# Nanobody variants against FlgN

The target is the FlgN protein from Lactobacillales.

Target sequence: MTEREFERQLQRFFRLLVKEKEYLIKGQGEKLIELVEKKEGFVPVIESYEGNLTDKCRELIQQIQRQQQENLLLTEQALSYQKTLMDAVKDNIQPAANTYSKYTEKATVQTAIIDQKI

Starting nanobody, numbered sequentially along the chain: QVQLVESGGGLVQPGGSLRLSCAASGFSIKMSAMTWVRQAPGKGPEWIATISILGDLYYDDSTKGRFTISRDNAKNTLYLQMTSLKPEDTALYYCAKGFLFLFAHYVGYLDYRGPGTQVTVSS

Predicted starting complex, target first:
Amino acid sequence: MTEREFERQLQRFFRLLVKEKEYLIKGQGEKLIELVEKKEGFVPVIESYEGNLTDKCRELIQQIQRQQQENLLLTEQALSYQKTLMDAVKDNIQPAANTYSKYTEKATVQTAIIDQKI
Amino acid sequence: QVQLVESGGGLVQPGGSLRLSCAASGFSIKMSAMTWVRQAPGKGPEWIATISILGDLYYDDSTKGRFTISRDNAKNTLYLQMTSLKPEDTALYYCAKGFLFLFAHYVGYLDYRGPGTQVTVSS
Repeated sequence: MTEREFERQLQRFFRLLVKEKEYLIKGQGEKLIELVEKKEGFVPVIESYEGNLTDKCRELIQQIQRQQQENLLLTEQALSYQKTLMDAVKDNIQPAANTYSKYTEKATVQTAIIDQKI
Repeated sequence: QVQLVESGGGLVQPGGSLRLSCAASGFSIKMSAMTWVRQAPGKGPEWIATISILGDLYYDDSTKGRFTISRDNAKNTLYLQMTSLKPEDTALYYCAKGFLFLFAHYVGYLDYRGPGTQVTVSS
């Protein structure tokens, strides 16, 4: 993979994260689930790169880091809000949309895998 | 297969020093944010330090100035140099690999961790 090809992959990953932010803000759980597999597909592509990091690539990596941190915070806020709604209405109302809970489970597994072998 | 193996722990007196190592295989630490985390008995995991793929260093305030994170990309090995050790530093220390560029300010979002190496600081 050339430096220009790697830069394009970073730009695509960044655009995906921007879209994830939009879906988190709008509460669009089914669309968030569709993004999970796309995000996972970038891992081997990015982690296998062995070329030089151009100044442009370094700038993109910094933008990606900031966006990942923001999306993680937005995900935690969305979980807390959903829990608050569930607690407030437990007597009579069905749980919030199943798809949003499903996205959160998948995103957590993808972003944090802890090897618990002893 | 991703594997992380820590070493260099042990028993030391207060004020002592240790250097922890984390040997990585199955991926390149050059292209991942790498993190040190500790966990004392009965406590949750605590983030200590991260080195980004760009080489930027981040430290928790409680250990800043005493602990130094570094890596050797050629040996695929992460290090934690610890100095001025205190009894409250007693914990299981482990290294962790983040998801791409994400680092351990949010400890629950780490891809992989090793089994850890015990550090005991006893007066």

All structures and outcomes here are computed predictions, untested by experiment.

## 1. Ser32Thr and Leu100Ser

In the starting binder, which is the first parent, Ser32 in CDR1 grazes target Glu47, and Leu100 in CDR3 rests on target Phe13, Val43 and Ile46. As far as predicted binding goes, the pair of mutations is detrimental, and the parent is kept. The variant cannot be placed reliably on the target. Losing leucine from a nonpolar patch is a likely cause, though Thr32 may contribute.

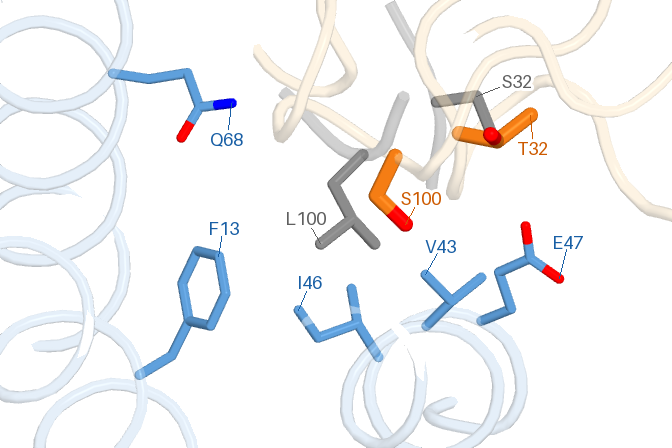
Leu100Ser and Ser32Thr near target Phe13, Val43, Ile46 and Glu47, with old side chains gray, new ones orange and target residues blue. Each close-up shows one of several predicted models, with close polar atoms joined by dashes; only those that persist from model to model count as bonds in the text.

## 2. Phe101Lys and Leu102Asn

In CDR3, Phe101 sits among target Leu10, Ile46, Ile61, Ile64 and Gln65, while binder Leu102 lies against target Gln68 and hydrogen-bonds to it through its own backbone. The mutations appear to impair modelled binding severely and are dropped. No dependable pose emerges. Burying a charged lysine among largely hydrophobic helical residues is probably costly, but its effect is not separated from that of Asn102.

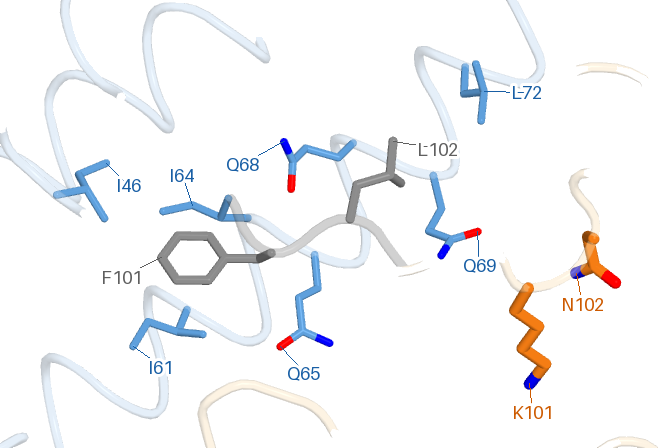
Phe101Lys and Leu102Asn, overlaid on the parent's pose, with target Ile46, Ile61, Ile64 and Gln68.

## 3. Leu102Gly and Tyr106Leu

These CDR3 residues contact target Gln68 and Leu72, respectively. The variant is predicted to be about as effective a binder as the parent, which stays. The pose shifts: Gly102 only brushes Gln68, Leu106 still covers Leu72, and binder Pro45 meets target Ile113. The retained and added packing may offset the missing side chain at 102.

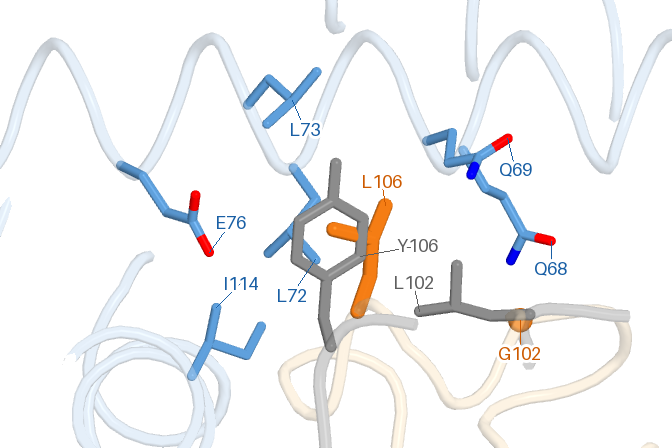
Leu102Gly and Tyr106Leu with target Gln68, Gln69, Leu72 and Glu76.

## 4. Leu110Ile and Asp111Phe

Late in CDR3, Leu110 skims target residues Thr111 to Ile114, and binder Asp111 shares a backbone hydrogen bond with target Ile113. For this pair, binding is expected to hold, and the parent is retained. In a shifted pose, Ile110 bonds backbone to backbone with target Thr111 and Ala112 and leans on Ile113, while binder Phe111 meets target Gln110 and Thr111. One backbone pairing seems to replace another of similar value.

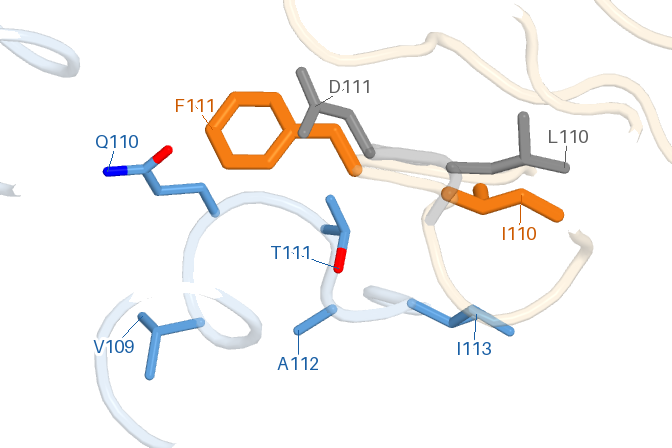
Leu110Ile and Asp111Phe beside target residues Val109 to Ile113.

## 5. Leu54Ala and Tyr109Lys

Leu54 in CDR2 lies against target Arg58, Ile61 and Gln62, and Tyr109 in CDR3 against target Leu72, Thr108, Thr111 and Ala112. In terms of computed binding, the mutations are strongly detrimental, and neither is kept. The variant's position on the target is uncertain. Alanine has less reach than leucine and lysine lacks tyrosine's flat ring, so either patch, or both, may lose packing.

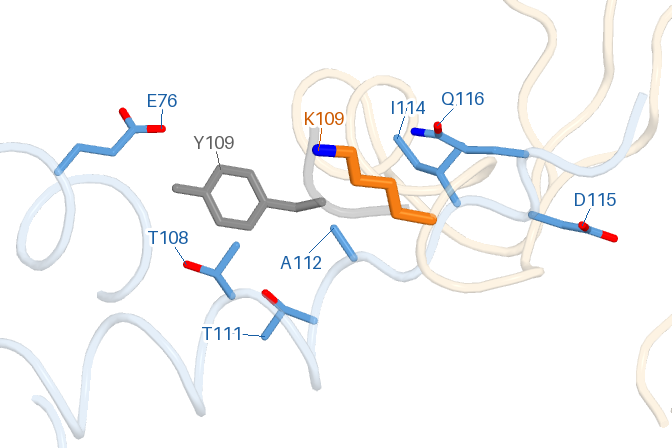
Tyr109Lys, overlaid on the parent's pose, with target Glu76, Thr108, Thr111 and Ala112.

## 6. Lys30Arg

Lys30 in CDR1 makes only marginal contact with Glu50 and Gly51 in a target loop. Lys30Arg appears to improve predicted binding, and the variant becomes the parent. Arg30 hydrogen-bonds to the backbone of target Tyr49 and Gly51 and lies along Glu50. The charge is unchanged, so the gain probably comes from the guanidinium group, whose several donors can bridge neighboring backbone carbonyls.

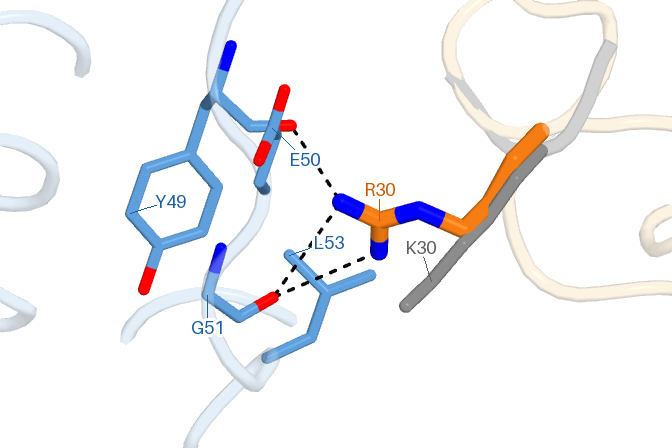
Lys30Arg with target Tyr49, Glu50, Gly51 and Leu53.

## 7. Ser32Tyr and Ile53Val

In this parent, Ser32 has no persistent target contact, and Ile53 in CDR2 just reaches target Leu53. The variant is modelled as a weaker binder and is set aside. Tyr32 packs against and hydrogen-bonds to target Glu47, while Val53 grazes target Leu53 and Gln65. The pose shifts, giving binder Leu54 and Tyr109 new contacts, but Glu47 loses its salt bridge to binder Lys97 and its packing with Met31, and binder Phe99 leaves target Lys39. In this background, the losses may outweigh the gains.

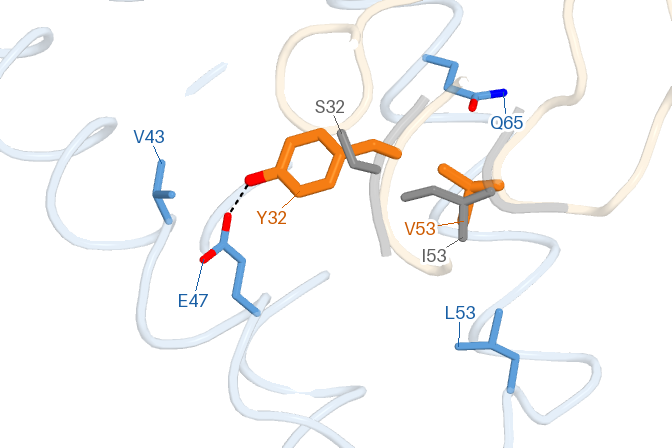
Ser32Tyr and Ile53Val with target Val43, Glu47, Leu53 and Gln65.

## 8. Ser32Tyr and Tyr106Arg

Binder Ser32 again lacks a steady partner, and Tyr106 rests on target Leu72. For these mutations, binding is expected to fall, so the parent stays. Arg106 trades Leu72 for a salt bridge with target Glu76, and Tyr32 engages target Glu47 as before. The pose moves, and the same Met31, Lys97 and Phe99 contacts disappear from the binder. This suggests that Tyr32 unsettles this particular parent, although it is not tested alone.

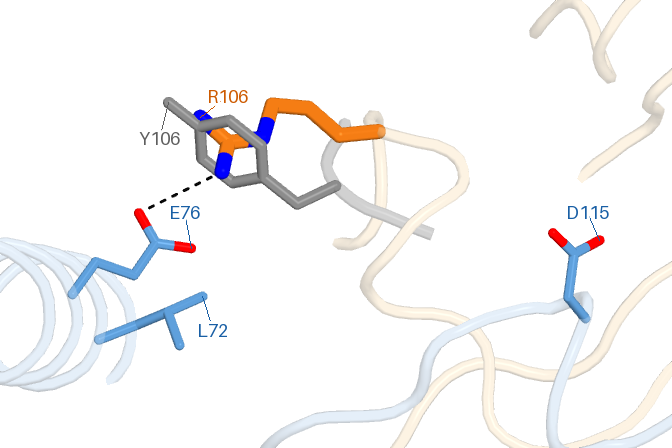
Tyr106Arg with target Leu72, Glu76 and Asp115.

## 9. Ile53Val and Phe103Val

Binder Ile53 lightly touches target Leu53, and the backbone of Phe103 in CDR3 hydrogen-bonds to target Gln69. As far as predicted binding goes, the pair is beneficial, and both mutations are carried forward. Val53 has no steady contact, and Val103 sits against target Gln65. Binder Phe99 gains target Phe13, and the backbones of Phe99 and Phe101 bond to target Gln68, although binder Leu100 leaves target Phe42. The smaller side chains may together let CDR3 settle more closely onto the helices.

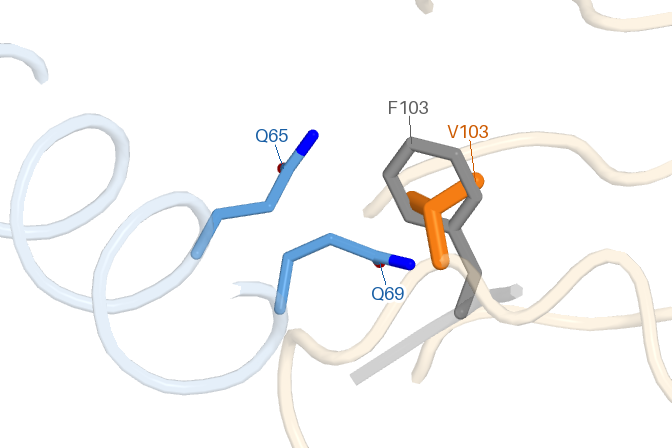
Phe103Val with target Gln65 and Gln69.

## 10. Arg30Ile and Leu102Ser

Binder Arg30 contacts target Glu50 and the backbone of Gly51, while Leu102 now spans target Gln68, Gln69 and Leu72. The mutations appear to impair computed binding and are discarded. Ile30 loses hold of the loop, and Ser102 keeps only Gln68, including the backbone bond. As the pose shifts, binder Leu100 reaches target Glu47, but Tyr109 loses its hydrogen bond to target Glu76. Since glycine at 102 is tolerated in variant 3, the missing arginine may matter more.

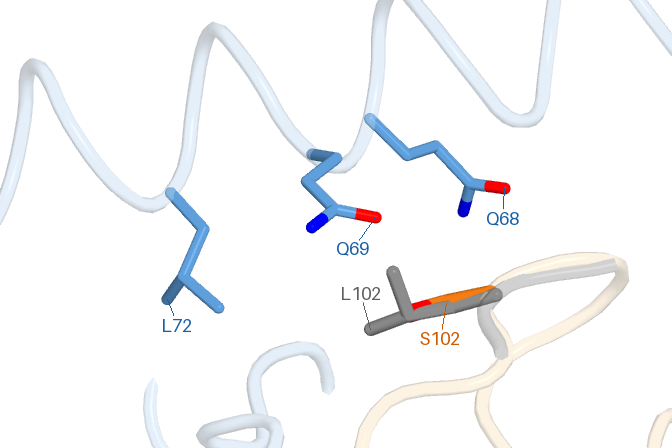
Leu102Ser with target Gln68, Gln69 and Leu72.

## 11. Tyr106Asn and Asp111Ser

In CDR3, Tyr106 covers target Leu72, and Asp111 only brushes target Lys117. The variant is predicted to be a stronger binder than the parent and replaces it. Asn106 grazes target Glu76, Ser111 has no lasting contact, and the hydrogen bond from binder Tyr109 to Glu76 is lost. These contacts do not explain the improvement.

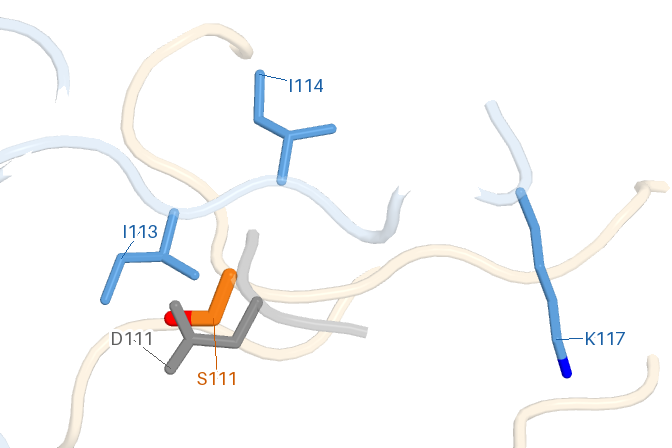
Asp111Ser with target Ile113, Ile114 and Lys117.

## 12. Ser32Tyr and Ser111Asp

Binder Ser32 just reaches target Glu47, and Ser111, here returned to aspartate, has no steady partner. For this pair, binding is expected to rise, and the variant becomes the parent. Tyr32 again packs against and hydrogen-bonds to Glu47, while Asp111 skims target Ala112. In the shifted pose, binder Met31, Leu100 and Phe101 gain contacts with target Ile46, Gln68 and Phe13, respectively, while binder Arg30, Met31 and Tyr58 lose theirs with target Glu50, Glu47 and Gln65. The contrast with variants 7 and 8 suggests that the value of Tyr32 depends on its surroundings, perhaps the altered CDR3.

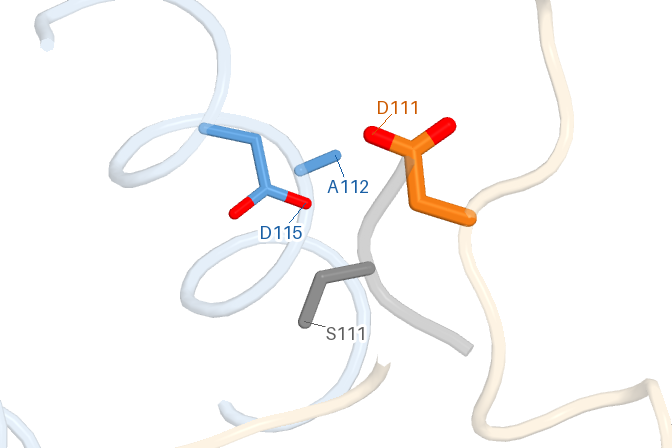
Ser111Asp, with the earlier binder overlaid on the variant's pose, near target Ala112 and Asp115.

## 13. Met31Tyr and Val103Gln

Met31 in CDR1 nestles against target Phe6 and Ile46, and the backbone of binder Val103 bonds to target Gln69. Where modelled binding is concerned, the mutations are detrimental, and the parent is kept. Tyr31 retains both partners and adds target Glu47 and a hydrogen bond to the backbone of Tyr49, which binder Arg30 gives up. Gln103 only grazes target Gln65 and Gln69. Competition with Arg30 or the lost bond at 103 could account for the decline.

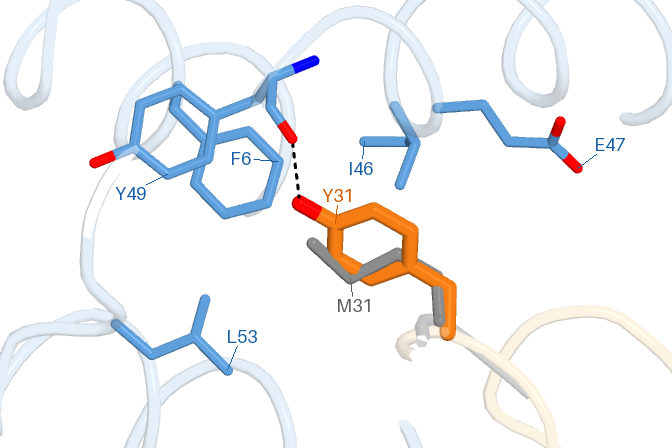
Met31Tyr with target Phe6, Ile46, Glu47 and Tyr49.

## 14. Ser52Thr and Ala104His

Ser52 in CDR2 lightly touches target Gln65, as Ala104 in CDR3 does target Gln69 and Leu72. The pair appears to impair predicted binding greatly and is rejected. Thr52 keeps its faint contact, His104 has no stable one, and the pose shifts, returning binder Arg30 to target Glu50. The contacts offer little explanation for so large a drop, though one or both sites may lack room for a bigger side chain.

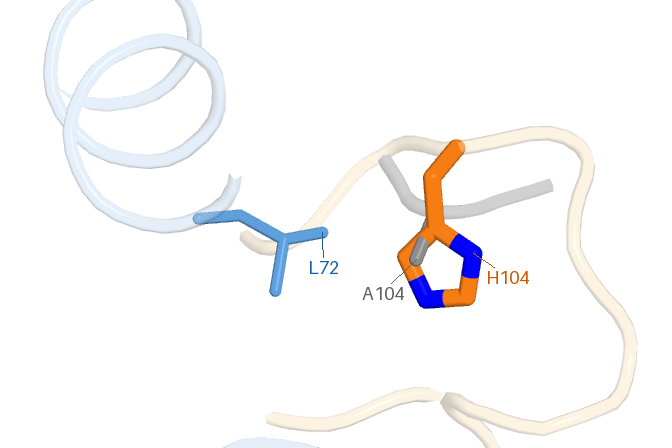
Ala104His with target Leu72.

## 15. Leu54His and Leu100Thr

Binder Leu54 rests on target Arg58, Ile61 and Gln62. Binder Leu100 covers target Phe42, Val43 and Ile46, and its backbone bonds to Gln68. The variant is computed to be a far weaker binder than the parent, which stays. No reliable pose is found. Both mutations put polar groups where leucine meets hydrophobic surface, a plausible cost that agrees with variants 1 and 5, although neither leucine is changed alone.

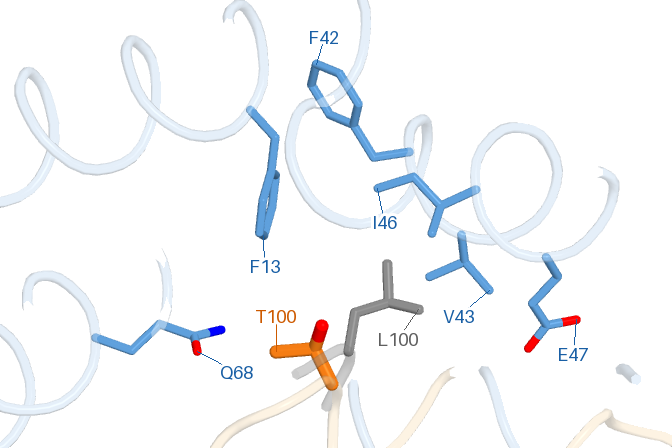
Leu100Thr, overlaid on the parent's pose, with target Phe42, Val43, Ile46 and Gln68.

## 16. Phe27Trp and Phe101Ser

Phe27 in CDR1 brushes target Glu47 and Ile118, while binder Phe101 is surrounded by target Leu10, Phe13, Ile46, Ile61 and Ile64. For these mutations, binding is expected to fall sharply, and neither is adopted. The binder cannot be positioned with confidence. Serine would leave the hydrophobic pocket largely empty, consistent with variant 2, though the bulkier Trp27 may also contribute.

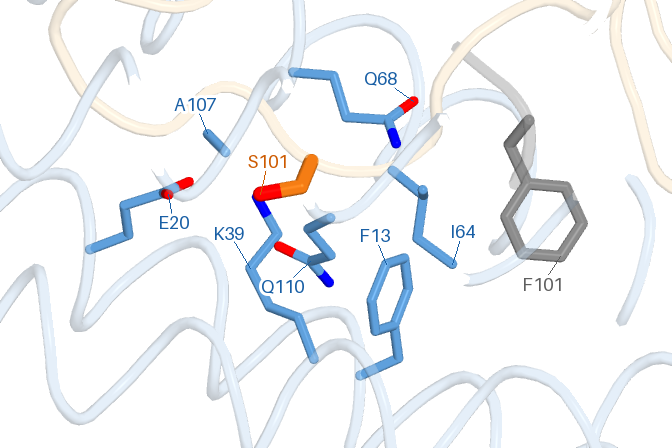
Phe101Ser, overlaid on the parent's pose, with target Phe13, Lys39, Ile64 and Gln68.

## Final design and target preferences

Variant 12 is the best overall, with a confidently modelled interface and far better predicted binding than the start. It carries Lys30Arg, Ser32Tyr, Ile53Val, Phe103Val and Tyr106Asn.

Final sequence: QVQLVESGGGLVQPGGSLRLSCAASGFSIRMYAMTWVRQAPGKGPEWIATISVLGDLYYDDSTKGRFTISRDNAKNTLYLQMTSLKPEDTALYYCAKGFLFLVAHNVGYLDYRGPGTQVTVSS

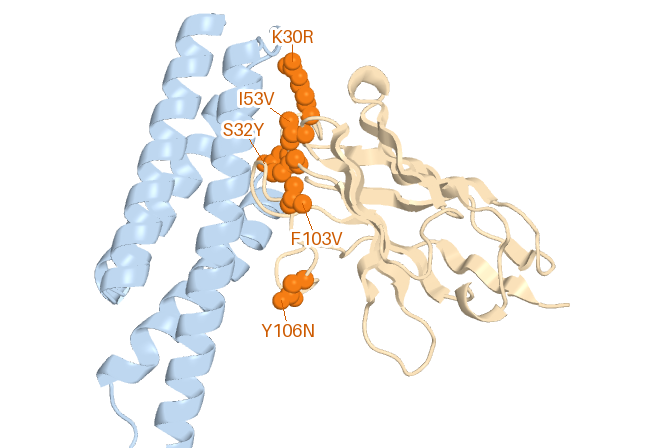
The final complex, with the target pale blue, the binder pale orange and side chains that differ from the start as orange spheres.

The predictions favor a hydrophobic CDR3 against the FlgN helices. Binder Phe101 fills the pocket formed by target Leu10, Phe13, Ile46, Ile61 and Ile64, with Phe99 and Leu100 on the adjoining surface. Binder Met31, Leu54 and Tyr109 extend the packing to target Phe6, Ile61 and Leu72, respectively.

Around this core, the predictions favor hydrogen bonds: arginine at binder position 30 for the backbone of target Tyr49 and Gly51, and the CDR3 backbone for target Gln68 and Gln69. Tyrosine at 32 engages target Glu47, but accompanies a gain only in a binder already carrying the smaller Val53, Val103 and Asn106, whose individual contributions are unresolved.

The predictions argue against small, polar or charged replacements at binder positions 54, 100 and 101. More tentatively, they disfavor isoleucine at 30, lysine at 109, tyrosine at 31 paired with glutamine at 103, and added bulk at 52 and 104 together.